A beta-strand minibinder against a DUF3791 domain, one substitution at a time

Target, a DUF3791 domain-containing protein from Bacteria (possibly one domain of a longer protein): MKTTKPDYGLNEIEFAIFCIENIATSLNKDSVETYDILKTTGILDEYILPCYDVLHTQGKDYIINDIIELMKRKGVEERSDKV
Starting design, a 94-residue minibinder: MSEKYSIEALLRKNPKKGRYYFLVQIYDEEGNPLFQFIMLAVKEKDGSFEYYMLDLNIDPEDEEEVKEVARRYFEEEIEDPEEAFEEYERRLKQ

Folding the sequences together gives this model.
């Protein structure tokens, strides 16, 4: 009977919305576009949501810049892994 | 006839005007959580709203059914997301 994935709590979801909106503002992008990028790179499901306990204690600028750097690295890794 | 799902949508304060986030939780008939996602309502220039379903923990085979249930709820229960949000905020200030 434990077949469903664990749901995230309200705090984790609100933190994810906070990240999406702040990253979108920082990059001057649409919020839906920003969400799509974070979802397809795996950053939302594998970093932002699971690491909420640690990330939400950090400063806003550090969190947002850290995620932006991850977005850039994921794009570079795909190109450099062509072998 | 019989109700297959129950839906709970919680409004969230958003610093951007015209964008309203709803945290949606869908339950089965026994009250177990089935699906959780974010619905974003964006106000268009003509005053209508465009809805986007974010964070898909939903299996692809269920996706269309969940979208239809959510769309019906927002069309029938939440006629004006902006007005609903403003009323929610007023109640929080009490």
């Amino acid at each position: 009977m434990k077949t469903t994935k664990p749901d995230y709590g309200l705090n984790e979801i609100e933190f994810a919305i906070f990240c999406i909106e702040n990253i979108a503002t920082s990059l001057n992008k649409d919020s839906v576009e920003t969400y799509d990028i974070l979802k397809t790179t795996g950053i939302l499901d594998e970093y932002i949501l699971p690491c909420y306990d640690v990330l939400h204690t950090q400063g806003k600028d550090y969190i947002i810049n850290d995620i932006i750097e991850l977005m850039k690295r994921k794009g570079v890794e795909e190109r450099s892994d062509k072998v | 006839m019989s109700e297959k799902y129950s839906i709970e949508a919680l409004l969230r304060k958003n610093p951007k005007k015209g964008r309203y986030y709803f945290l949606v939780q869908i339950y089965d008939e026994e009250g177990n959580p089935l699906f959780q996602f974010i619905m974003l309502a964006v106000k268009e220039k003509d005053g209508s709203f465009e809805y986007y379903m974010l964070d898909l923990n939903i299996d692809p085979e269920d996706e269309e059914e969940v979208k239809e249930v959510a769309r019906r709820y927002f069309e029938e229960e939440i006629e004006d997301p902006e007005e609903a949000f403003e009323e929610y905020e007023r109640r929080l200030k009490q």

Everything below, structures and outcomes alike, comes from computational prediction; no binding was measured in any assay. Each mutant was compared with the best design so far, called the baseline.

The binder faced a mixed surface on the target. A helical stretch offered the nonpolar side chains of Leu10, Ile13 and Ile17, with the acids Glu14 and Glu21 close by. Val32, Tyr35 and Lys39 lay on other helical segments, and a loop running from Lys2 to Tyr8 added charged, polar and aromatic groups. In the starting model, the binder met this surface mostly through its strands. Its Tyr21 lay against the target's Ile17 and Glu21, Leu23 against Ile13, and Ile38 against Ile13 and Ile17. Its Arg12 sat on Glu14, Arg19 formed a salt bridge with Asp30, and Gln36 reached the loop at Asp7 and Tyr8. Tyr52, Leu54 and Asp55 covered Val32, Tyr35 and Lys39.

The first mutant carried Tyr52Ile, on the binder's fourth strand. The substitution was predicted to be harmless, with affinity about level with the baseline, which stayed as it was. Tyr52 had rested against the target's Val32, and Ile52 did the same. Val32 is nonpolar, so either side chain probably suits it.

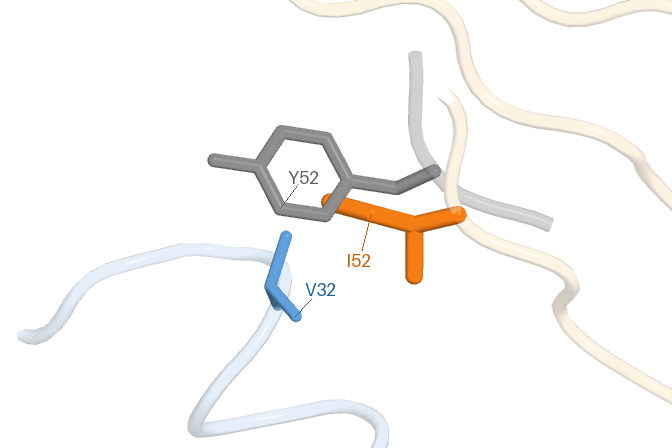
Close-up of Tyr52Ile beside the target's Val32, with the old side chain in gray, the new one in orange and the target in blue. Dashes in these pictures mark polar contacts in a single prediction; the text follows the consensus of the predictions, so the two can differ.

Next came Arg12Val/Tyr21Arg/Gln36Pro, spread over three strands. Predicted affinity decreased sharply, and the baseline was kept. Before the change, the binder's Arg12 touched the target's Glu14, Tyr21 covered Ile17 and hydrogen-bonded to Glu21, and the side chain of Gln36 hydrogen-bonded to the backbone of Tyr8. The mutant's pose was too uncertain to show what replaced these contacts. Losing the Gln36 hydrogen bond, which a proline side chain cannot make, may have contributed, but the three effects cannot be separated.

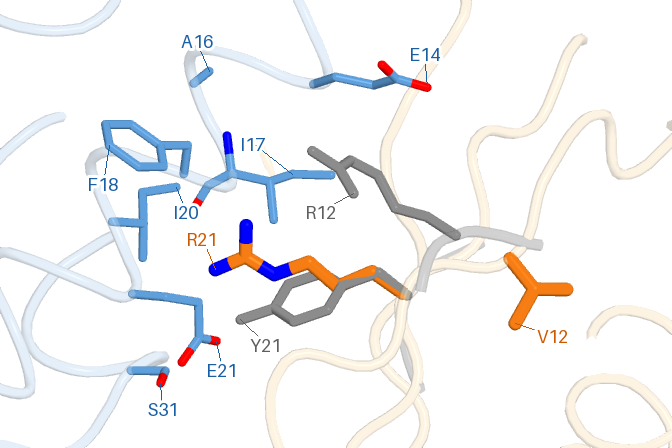
Tyr21Arg and Arg12Val laid onto the earlier design's pose, near the target's Glu14, Ile17 and Glu21.

Arg19Lys/Leu23Ile altered two neighbors on the second strand. The pair was computed to be favorable, by a clear margin, and became the new baseline. The binder's Arg19 had paired with the target's Asp30; Lys19 instead formed a salt bridge with Glu21 and a hydrogen bond to Ser31. Leu23 had touched only Ile13, whereas Ile23 reached Leu10, Ile13 and Ile17. Wider nonpolar contact and a well-matched charge plausibly both helped, though the mutant does not show how much each gave.

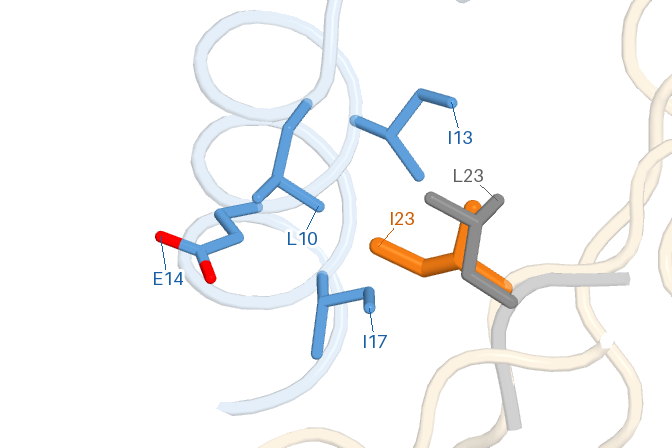
Close-up of Leu23Ile among the target's Leu10, Ile13 and Ile17.

Leu56Met was tested alone, in a loop after the fourth strand. It was predicted to be harmful, and the baseline stood. Leu56 had rested against the target's Ile13; Met56 made only marginal contact with Ile13 and Leu49. The binder's Gln36 also lost its contacts with Asp7 and Tyr8. Methionine is nonpolar too, so the weaker fit, rather than polarity, is the likelier problem.

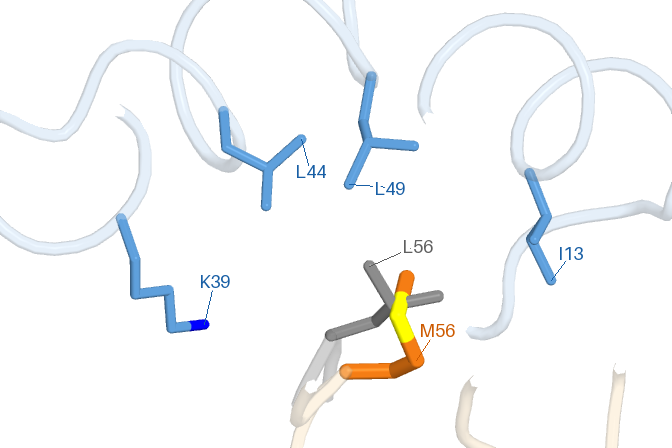
Close-up of Leu56Met near the target's Ile13 and Leu49.

Asn57Ile/Asp59Gln changed the same loop. Predicted affinity decreased, and the pair was not carried forward. Asn57 had touched the target's Lys5 and hydrogen-bonded to Asp7 and to the backbone of Pro6; Ile57 touched Tyr8 instead. Asp59 had been only close to Lys5, and Gln59 held no lasting contact. The salt bridge from the binder's Asp55 to Lys39 disappeared as well. Isoleucine's side chain cannot hydrogen-bond, which may explain part of the loss.

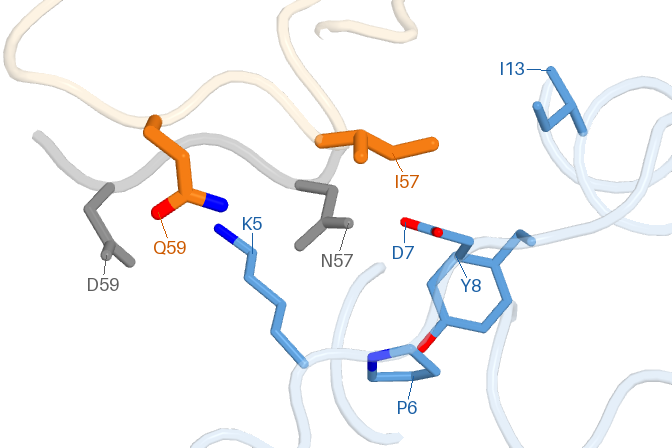
Close-up of Asn57Ile and Asp59Gln near the target's Lys5, Pro6, Asp7 and Tyr8.

Lys13Tyr/Asp55Gly/Asp59Pro combined a first-strand substitution with two near the end of the fourth strand. Together they were computed to be favorable, and this mutant became the baseline. Lys13 had no stable partner on the target, while Tyr13 lay against Ile17 and Glu21. Gly55 gave up the side-chain salt bridge with Lys39 but kept its backbone hydrogen bond to Tyr35. Pro59 touched nothing lasting. The new aromatic contact may have outweighed the lost charge pair, but no single substitution can be credited.

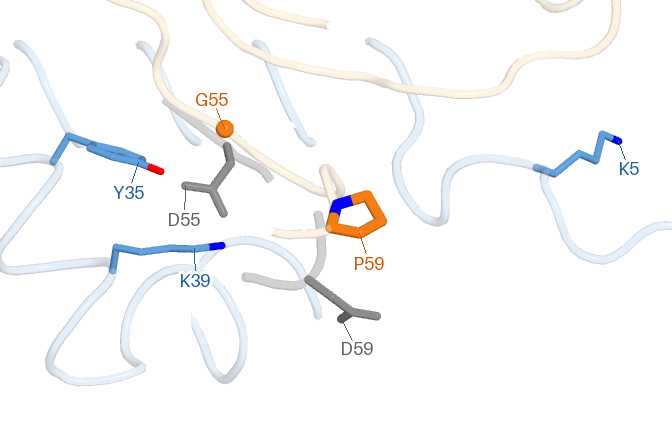
Close-up of Asp55Gly and Asp59Pro near the target's Lys5, Tyr35 and Lys39.

Pro15Ile/Gln36Leu/Leu40Tyr was the next mutant. It was predicted to be strongly harmful, and the baseline remained. The binder's Ile15 kept the contact with the target's Glu21, and Tyr40 settled more firmly against Ser31 and Val32. Leu36, however, kept only Ile13, losing contact with Pro6 and the hydrogen bond to the backbone of Tyr8. Elsewhere, Arg12 let go of Glu14. Leucine's inability to replace that hydrogen bond is one plausible cause among three changes.

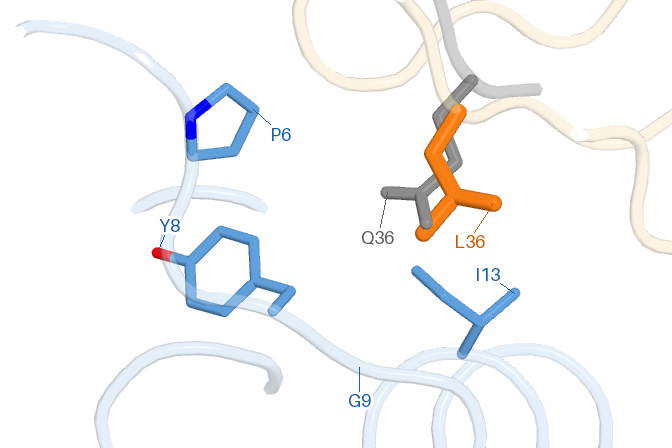
Close-up of Gln36Leu near the target's Pro6, Tyr8 and Ile13.

Lys19Asn/Leu56Tyr followed. Predicted affinity decreased sharply, so neither substitution was kept. In the baseline, the binder's Lys19 held the target's Glu21 through a salt bridge and Ser31 through a hydrogen bond, while Leu56 lay against Tyr8 and Ile13. No reliable pose emerged for the mutant. Asparagine is uncharged and cannot form that salt bridge, a likely but unisolated part of the cost.

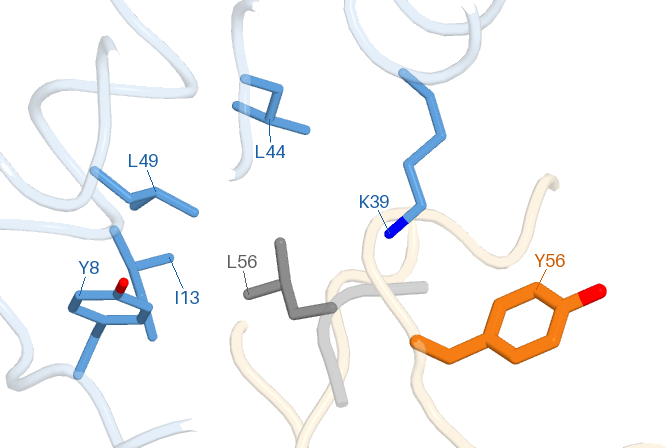
Close-up of Leu56Tyr near the target's Tyr8, Ile13 and Leu49.

Arg12Ala/Ile26Leu touched the first and second strands. The pair was computed to be favorable and became the baseline. This came despite a visible loss: Arg12 had formed a salt bridge with the target's Glu14, and Ala12 merely came near Ile17. Residue 26 had no stable target contact before or after. The contacts do not explain the gain, although they suggest that the Arg12 salt bridge was dispensable here.

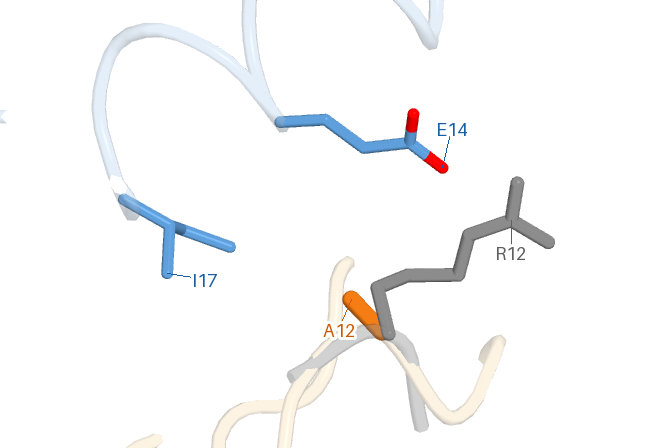
Close-up of Arg12Ala near the target's Glu14 and Ile17.

Tyr21Arg/Leu54Ile/Leu56Asp was tried next. It was predicted to be strongly harmful, leaving the baseline unchanged. Tyr21 had covered the target's Ile17 and hydrogen-bonded to Glu21 and Ser31, Leu54 had rested on Tyr35, and Leu56 had touched Tyr8 and Ile13. The mutant's pose could not be trusted. A charged aspartate is a poor match for nonpolar Ile13, which may account for some of the drop.

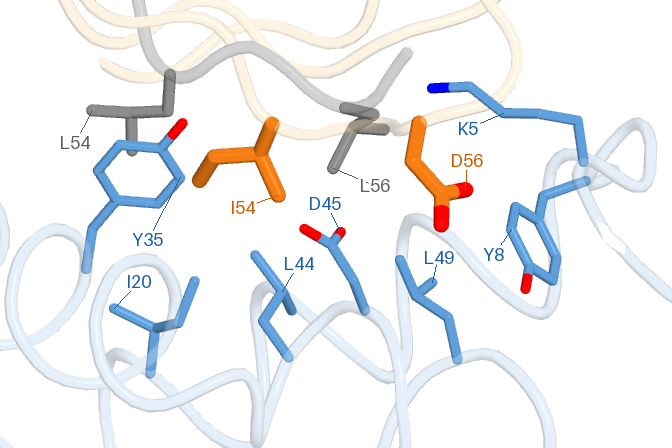
Close-up of Leu56Asp and Leu54Ile near the target's Tyr8, Tyr35 and Leu49.

Tyr52Trp/Leu56Trp put two large aromatic side chains on the binder. Predicted affinity decreased, and the baseline held. Trp52 kept the contact with the target's Val32. Trp56 kept Tyr8 and Ile13 and added Leu44 and Leu49, but the backbone hydrogen bond from residue 56 to Lys39 was gone. That loss may matter; otherwise, the broader contact gives no reason for the decline.

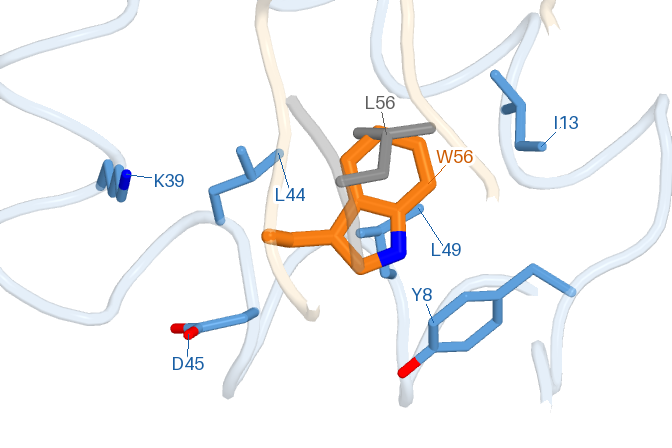
Close-up of Leu56Trp near the target's Tyr8, Ile13, Leu44 and Leu49.

Lys19Glu/Pro33Met came next. The pair was computed to be highly unfavorable and was dropped. Glu19 kept the hydrogen bond to the target's Ser31, but its negative charge now sat close to that of Glu21, where Lys19 had formed a salt bridge. Residue 33 made only slight contact, with Lys5 before and Asp7 after. Charge repulsion at position 19 is the likeliest reason, though the substitutions were not tested apart.

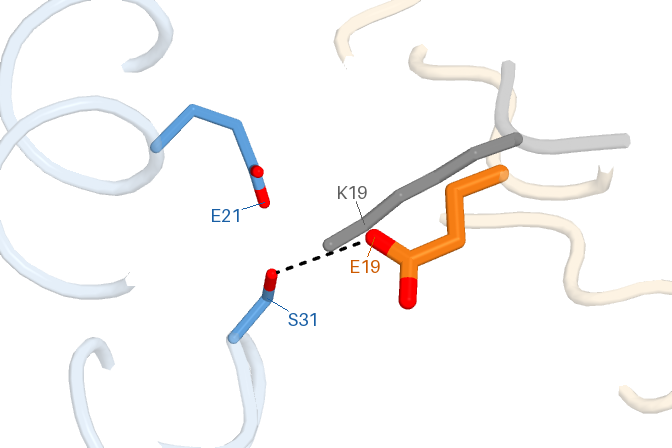
Close-up of Lys19Glu near the target's Glu21 and Ser31.

Leu11Ile was a single substitution on the first strand. It was predicted to be helpful, and it joined the baseline. Neither Leu11 nor Ile11 had a stable contact with the target, so the interface offers no explanation. An effect within the binder itself is possible, but the contacts cannot show it.

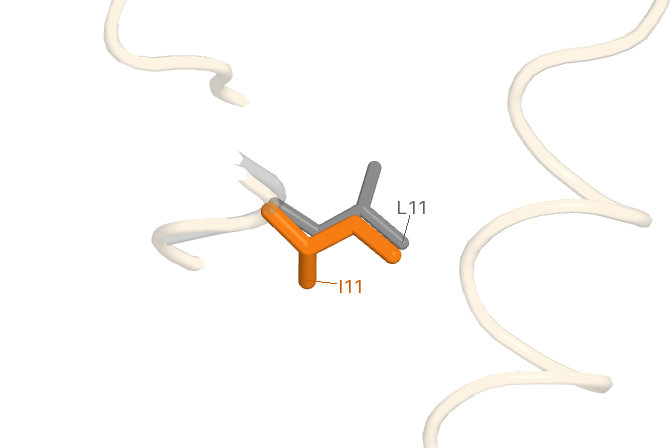
Close-up of Leu11Ile, with no target residue close enough to be drawn.

Gln36Ile/Leu40Tyr returned to the third strand. Predicted affinity decreased sharply, and the baseline stayed. The side chain of Gln36 had hydrogen-bonded to the backbone of the target's Asp7 and Tyr8, while Leu40 had only grazed Ser31 and Val32. The mutant gave no dependable pose. Isoleucine cannot make those hydrogen bonds, which probably hurt, although Leu40Tyr changed at the same time.

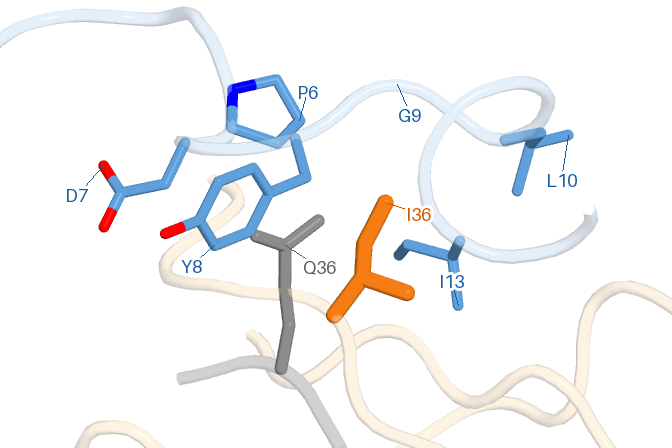
Gln36Ile laid onto the earlier design's pose, near the target's Asp7, Tyr8 and Ile13.

Lys19Asn/Pro33Phe was the following mutant. It was predicted to be strongly harmful and was not adopted. Asn19 hydrogen-bonded to the target's Glu21 and Ser31 but lost the salt bridge. Phe33 touched the same Thr4, Lys5 and Pro6 as Pro33 had. Meanwhile, Gln36 lost its hydrogen bond to the backbone of Asp7. The missing positive charge at position 19 is a plausible cause, not a proven one.

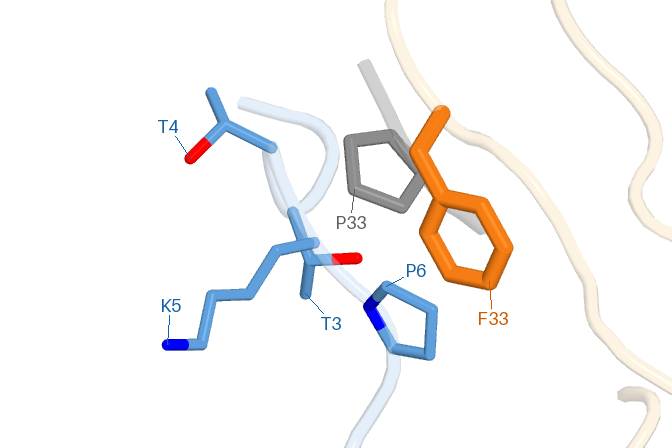
Close-up of Pro33Phe near the target's Thr4, Lys5 and Pro6.

Pro33Tyr/Leu54Met changed a loop and the fourth strand. The pair was computed to be unfavorable, and the baseline was retained. Tyr33 kept the target's Thr4, Lys5 and Pro6 and added a hydrogen bond to Asp7; Met54 kept Tyr35 and added Val32. The binder's Leu56 lost its contact with Tyr8, but the contacts as a whole do not clearly explain the result.

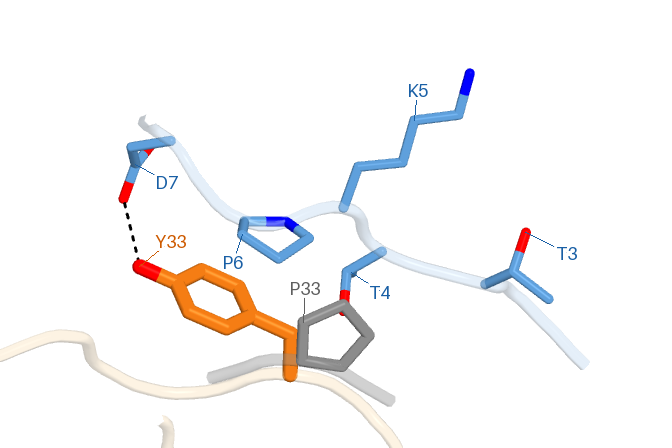
Close-up of Pro33Tyr near the target's Thr4, Lys5, Pro6 and Asp7.

The best design was therefore the Leu11Ile mutant, which also carried Arg12Ala, Lys13Tyr, Arg19Lys, Leu23Ile, Ile26Leu, Asp55Gly and Asp59Pro. Its predicted affinity was far above that of the starting design, with a confidently modelled interface.

Final design: MSEKYSIEALIAYNPKKGKYYFIVQLYDEEGNPLFQFIMLAVKEKDGSFEYYMLGLNIPPEDEEEVKEVARRYFEEEIEDPEEAFEEYERRLKQ

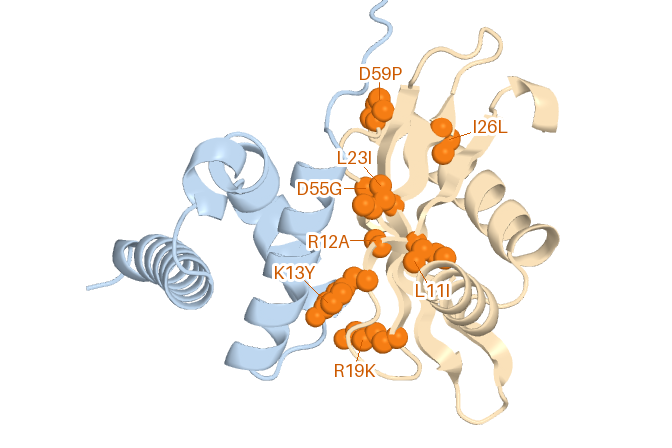
The whole final complex, with the target in pale blue, the binder in pale orange and the side chains that differ from the start as orange spheres.

For this target, the predictions favor a nonpolar center with selective polar contacts around it. Binder position 23 suits isoleucine, set against the target's Leu10, Ile13 and Ile17, and Ile38 supports the same patch. Tyrosines at 13 and 21 cover Ile17 and Glu21; arginine at 21 appeared only in mutants that fared far worse. Position 19 favors lysine, facing Glu21 and Ser31, over asparagine or glutamate, though those were always tested with other changes.

Position 36 favors glutamine, whose side chain can hydrogen-bond to the loop's backbone. Proline, leucine and isoleucine there all accompanied large predicted losses, never alone. Asn57 appears useful for its polar contact with Asp7. Leucine is the safest choice at 56: methionine alone was worse, and tyrosine, aspartate and tryptophan fared no better in combinations. Pro33 and Leu54 are also best left alone on this evidence, while position 52 accepted either tyrosine or isoleucine against Val32.

The predictions advise against placing negative charge beside Glu21, or giving up the hydrogen bonds to the loop for greasier side chains. More contact was not always better, as the tryptophan and Pro33Tyr mutants showed. Nor was every salt bridge needed: those of Arg12 and Asp55 were lost in mutants that improved overall. Finally, Leu11Ile shows that a substitution away from the interface can matter to the prediction, even when the contacts cannot say why.